# Substitutions at an antibody interface with a cupin domain

A binder to this site on a cupin type-2 domain-containing protein from an Acidobacteriota bacterium faces a mixed chemical problem. Exposed strand backbone, aromatic rings and charges of both signs lie close together, and any polar group that is buried needs a partner to replace its water.

Target sequence: MSAARLERWDPKDGPPTEKRMMGLMEAEGYEVAVYAYREGTAFPPHEHSQAKCDGVLEGVLRITVGSESWDLGAGDRLYLPAGARHSAQVVGAKTVVSLDGTRW

Starting antibody Fv: VH: EVQLVQSGAEVKKPGESLKISCKGSGYDFTDYYIGWVRQMPGKGLEWMGIIRPKKSRTRYSPSFQGQVTISADKSISTAYLQWSSLKASDTAMYYCARMTKSHEIFDFWGQGTLVTVSS VL: DIQMTQSPSSLSASVGDRVTITCRASQSILIALNWYQQKPGKAPKLLIYAADNLQSGVPSRFSGSGSGTDFTLTISSLQPEDFATYYCQQNHNFRGTFGQGTKVEVK

All structures here are predicted, and every verdict on binding is computed from them rather than measured. Binder residues carry VH or VL and are numbered sequentially along each chain, while unprefixed residues belong to the target. Each mutant is compared with its parent, the best design up to that point.

## CDR-H3 and the target strand

The first substitution, VH H103->Y, replaces a histidine that packs on Y35 and hydrogen-bonds to the backbones of V34 and A36. Predicted affinity is much higher, and this mutant becomes the parent. Tyrosine keeps those contacts and adds a bond from its backbone to Y35, against which VL I31 and VL A32 now also pack. The larger ring probably helps both chains close around Y35.

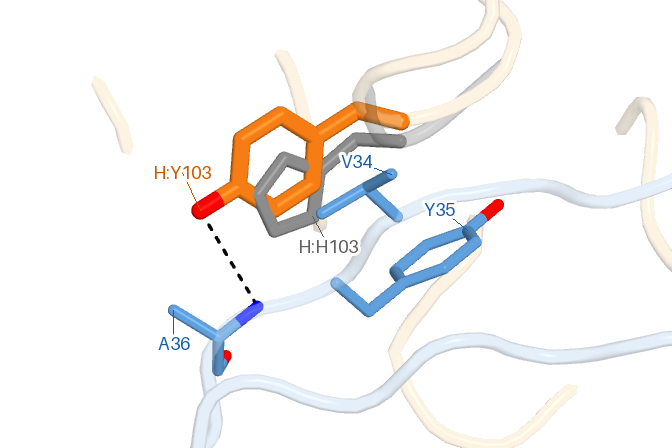
VH H103->Y beside V34, Y35 and A36, with the old side chain gray, the new one orange and target residues blue. Here and below, any dashes link polar atoms that lie close in one sampled model; the discussion ignores those that don't recur across predictions.

Next come VH K101->S, VH S102->Y and VL A32->G. The lysine packs on M22 and pairs its backbone with V34, the serine grazes V34, and the alanine rests on Y35. The mutant ranks far lower. VH Y102 reaches E18 and V34, but the M22 contact disappears and VL G32 hardly meets Y35, so lost packing may outweigh the gain.

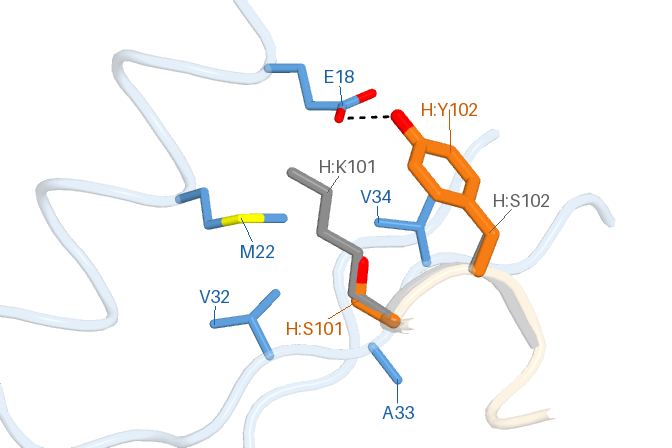
VH K101->S and VH S102->Y with E18, M22 and V32 to V34.

## The surface from E31 to W104

VH R52->W, VL L30->T and VL F94->V alter, respectively, salt bridges to E26 and E31, packing on F43 and H46, and packing on E31, V32, A33, T102 and W104. Predicted affinity decreases sharply. No reliable pose emerges, so it is only an inference that removing a charge and shrinking two hydrophobic groups costs too much.

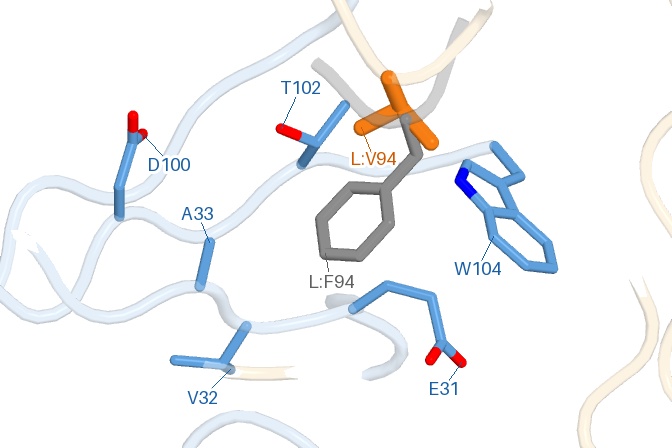
VL F94->V, overlaid on the parent's pose, near E31, V32, A33, T102 and W104.

Another mutant combines VL I31->W, VL N93->F and VL F94->Y. The isoleucine lies against Y35, Y37 and F43, while the asparagine, next to the phenylalanine, hydrogen-bonds to H48 and K52. The set is predicted to be severely damaging. The model cannot place this Fv with confidence, though crowding by the larger rings is plausible.

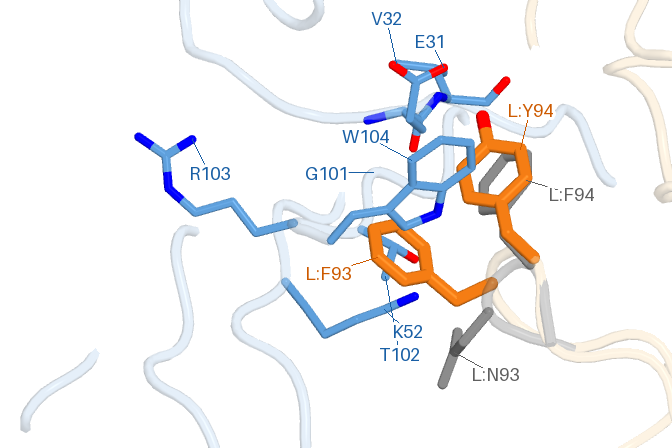
VL N93->F and VL F94->Y, overlaid on the parent's pose, near E31, K52, T102 and W104.

In CDR-H2, VH I50->V, VH R52->L and VH R57->S replace an isoleucine that touches W104 and two arginines that form salt bridges to E31. Predicted affinity is far lower. The pose moves and none of the new residues holds a stable contact, suggesting that this acidic patch needs positive charge within reach.

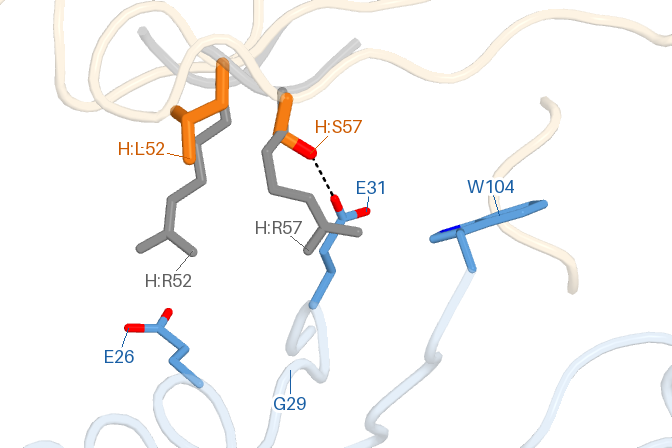
VH R57->S and VH R52->L with E26, G29, E31 and W104.

VH R52->K, VL L30->F and VL F94->Y revisit the arginine at E26 and E31, the leucine on F43 and H46, and the phenylalanine over V32 and A33. This combination ranks far below the parent. Although each substitution preserves general chemical character, the pose is too uncertain for contacts to explain the result.

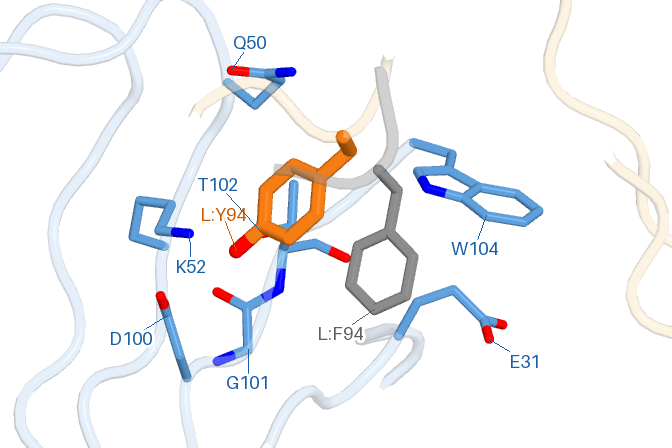
VL F94->Y, overlaid on the parent's pose, near E31, K52, D100, T102 and W104.

VH R59->Q, VL D52->A and VL N93->K change residues that pack on W104, pair with R38, and hydrogen-bond to H48 and K52, respectively. Predicted affinity decreases greatly. The Fv shifts, the glutamine and alanine make no lasting contact, and the lysine lies on Y35. Losing the salt bridge and bringing a positive charge toward K52 may both contribute.

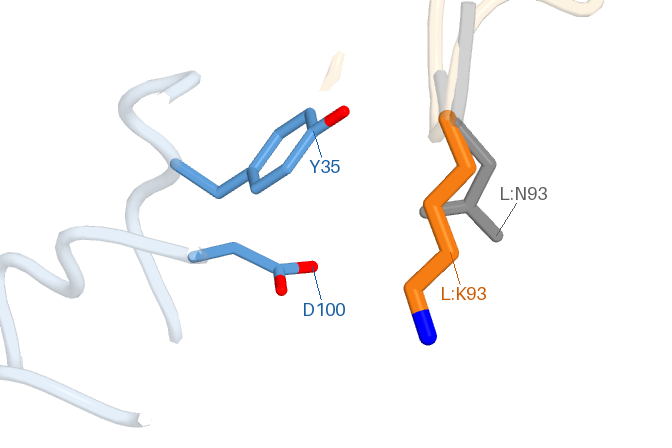
VL N93->K near Y35 and D100, with the parent overlaid on the new pose.

## CDR-H3 along A33 to A36

VH K101->S, taken alone, shortens the side chain that packs on M22. It is predicted to be strongly damaging. The backbone bond to V34 survives, but M22 is released and VH Y103 loses its hydrogen bond to Y35. The long lysine chain seems to steady this parent's loop, and its removal could account for the second mutant's result.

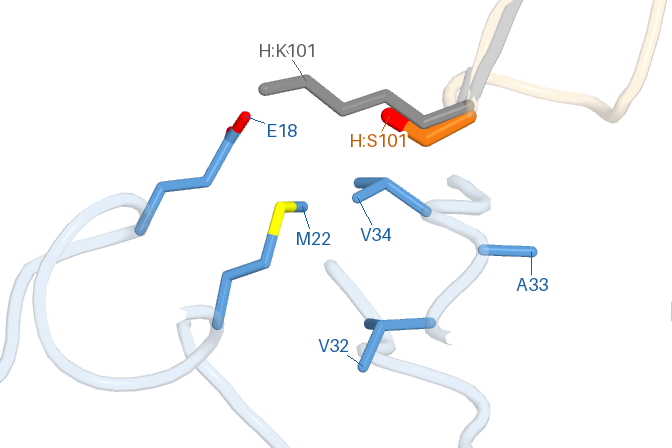
VH K101->S with E18, M22 and V32 to V34.

VH E104->Y replaces a glutamate that packs on A33 and Y35 and hydrogen-bonds to the latter. The mutant ranks much lower. Tyrosine engages V32 and A33 instead of Y35, while VH Y33 and VH I50 leave W104. Its bulk probably disturbs the fit beyond its immediate neighbours.

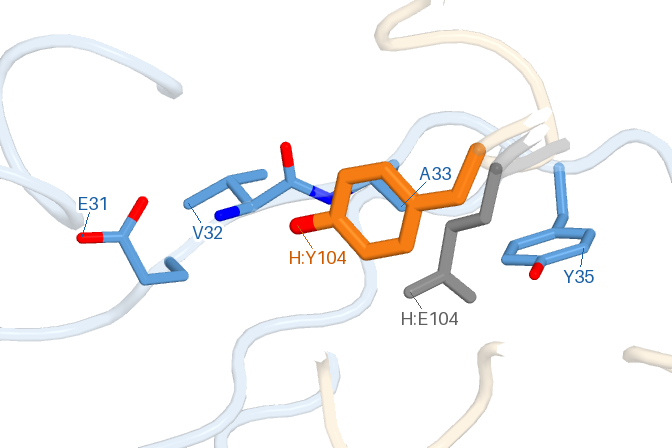
VH E104->Y with E31, V32, A33 and Y35.

VH Y103->E, VL S28->V and VL D52->S affect the ring on Y35, a glancing contact with H46 and the salt bridge to R38. Predicted affinity is much lower. Valine packs on H46, but serine offers R38 only a hydrogen bond, and glutamate keeps the V34 and A36 bonds while losing the one to Y35. Both the ring and the ion pair may be missed.

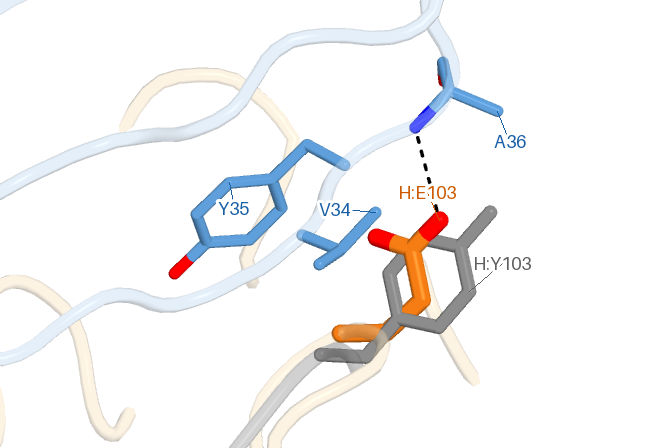
VH Y103->E with V34, Y35 and A36.

## CDR-L3 and the neighbouring loops

VH K101->S, VH E104->N and VL H92->Y together replace the lysine on M22, the glutamate on A33 and Y35, and a histidine that packs on H48. Predicted affinity increases, and all three pass into the new parent. VL Y92 packs on Y35, H48 and D100 and hydrogen-bonds to K52 and D100. VH N104 only brushes the target, and VH R59 takes over a salt bridge to E31 as VH R52 loses one. The tyrosine's ring and hydroxyl plausibly offset the cost of VH S101, although no mutant isolates their effect.

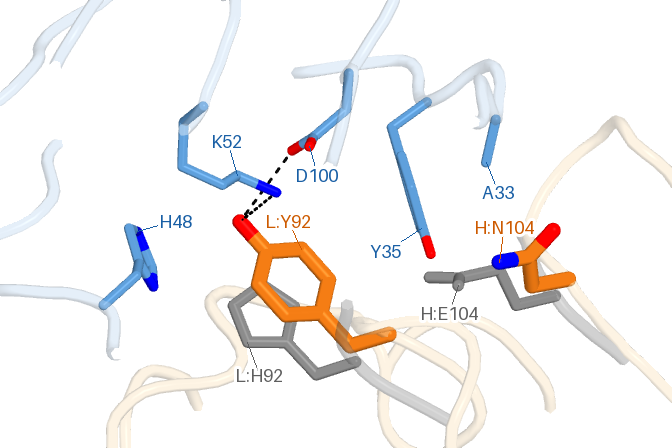
VL H92->Y and VH E104->N with A33, Y35, H48, K52 and D100.

VL L30->K, VL Y92->R and VL R95->Y change that tyrosine, the leucine on F43 and H46, and an arginine lying on W104. The combination is predicted to be highly damaging. Lysine keeps the leucine's contacts, but VL Y95 finds no steady partner. VL R92 hydrogen-bonds to H48 while giving up Y35 and D100, and its charge is probably repelled by nearby K52.

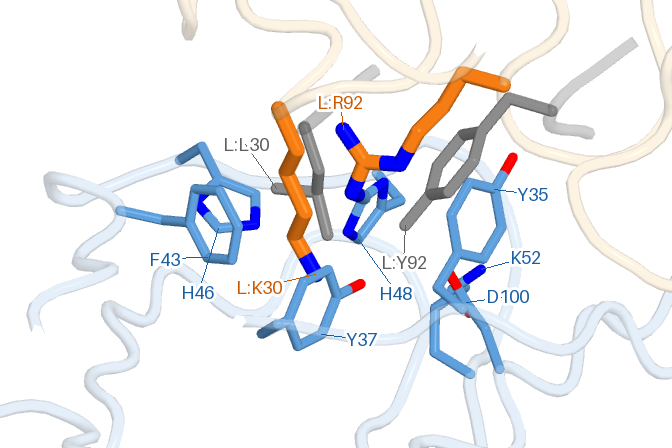
VL Y92->R and VL L30->K with Y35, F43, H46, H48, K52 and D100.

VL F94->P removes the ring that covers E31, V32, A33 and T102. Predicted affinity is far lower. Proline reaches only E31, and VH contacts with E31 and W104 are also lost. The phenyl ring appears to seat both chains, though proline's backbone constraint may add to the cost.

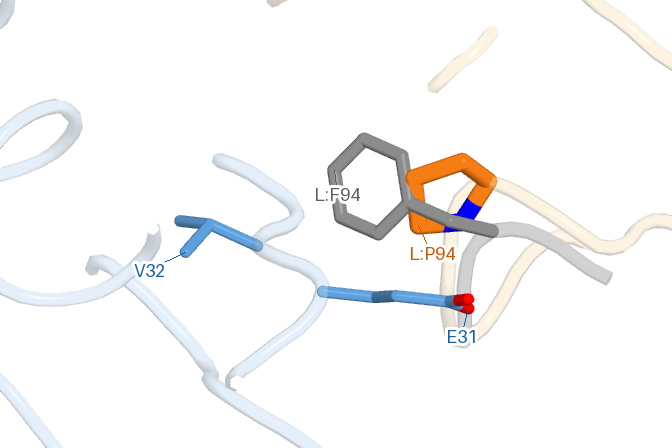
VL F94->P near E31 and V32, with the parent overlaid on the new pose.

VH R59->Y, VH N104->L and VL F94->L replace that same ring, the arginine spanning E31 and W104, and the asparagine near A33 and Y35. The mutant ranks far lower. VH L104 gains packing on A33, but VH Y59 cannot form a salt bridge with E31, and VL L94 covers only E31 and V32. The added packing seems insufficient to repay these losses.

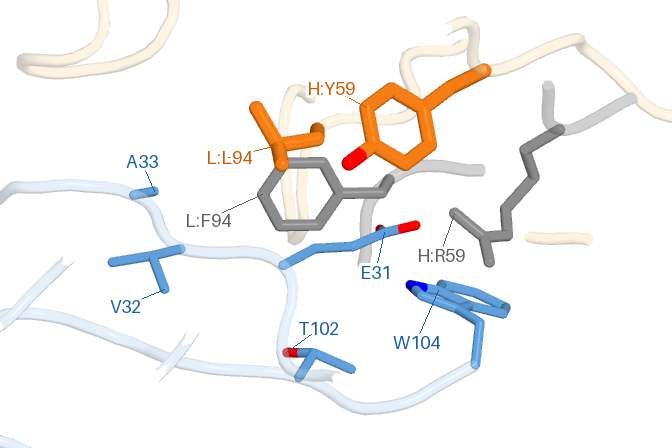
VL F94->L and VH R59->Y with E31, V32, A33, T102 and W104.

VH S102->Y, VH I105->A and VL A32->G alter the serine grazing V34, an isoleucine with no stable target contact, and the alanine on Y35. Predicted affinity is higher, and the three substitutions are kept. VH Y102 packs on E18 and V34 and hydrogen-bonds to E18, whereas VH A105 stays clear of the target and VL G32 scarcely meets Y35. The tyrosine offers the likeliest explanation, but is not tested alone. It and the glycine also occur in the second mutant, so their value may depend on the surrounding residues.

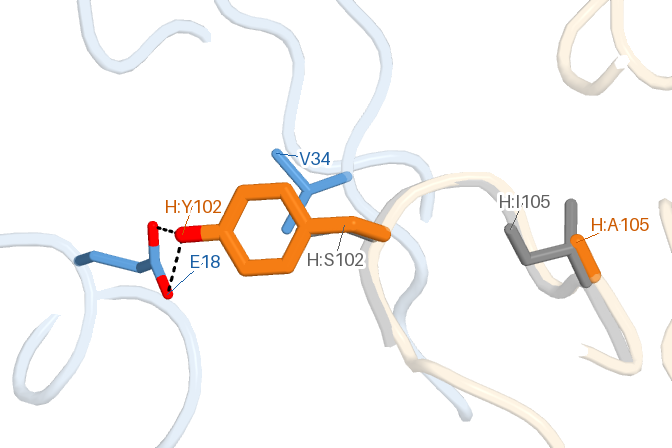
VH S102->Y and VH I105->A with E18 and V34.

## What the target asks of a binder

This last mutant is the best design overall, with a confidently modelled interface and much higher predicted affinity than the start. It carries VH S101, Y102, Y103, N104 and A105, together with VL G32 and Y92.

Final Fv: VH: EVQLVQSGAEVKKPGESLKISCKGSGYDFTDYYIGWVRQMPGKGLEWMGIIRPKKSRTRYSPSFQGQVTISADKSISTAYLQWSSLKASDTAMYYCARMTSYYNAFDFWGQGTLVTVSS VL: DIQMTQSPSSLSASVGDRVTITCRASQSILIGLNWYQQKPGKAPKLLIYAADNLQSGVPSRFSGSGSGTDFTLTISSLQPEDFATYYCQQNYNFRGTFGQGTKVEVK

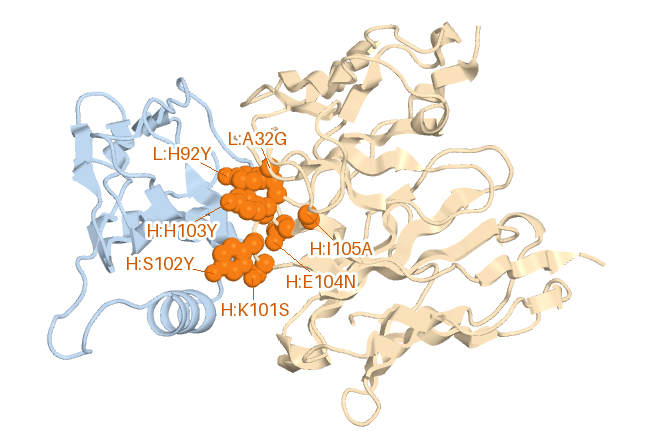
The final complex, with the target pale blue, the binder pale orange and side chains that differ from the start as orange spheres.

The predictions favor a CDR-H3 that pairs its backbone with V34, surrounded by aromatic side chains. Single substitutions support tyrosine at VH 103, against Y35, and phenylalanine at VL 94, over V32 and A33. Combined substitutions suggest tyrosines at VL 92 and VH 102, where the ring packs and the hydroxyl can reach K52 and D100, or E18.

With less certainty, the predictions also favor arginines at VH 52 and VH 59 facing E26 and E31, aspartate at VL 52 facing R38, and aliphatic residues at VL 30 and VL 31 against F43. They argue against a bulky ring at VH 104, positive charge beside K52, a smaller side chain at VL 94, and shortening VH K101 without compensating contacts elsewhere.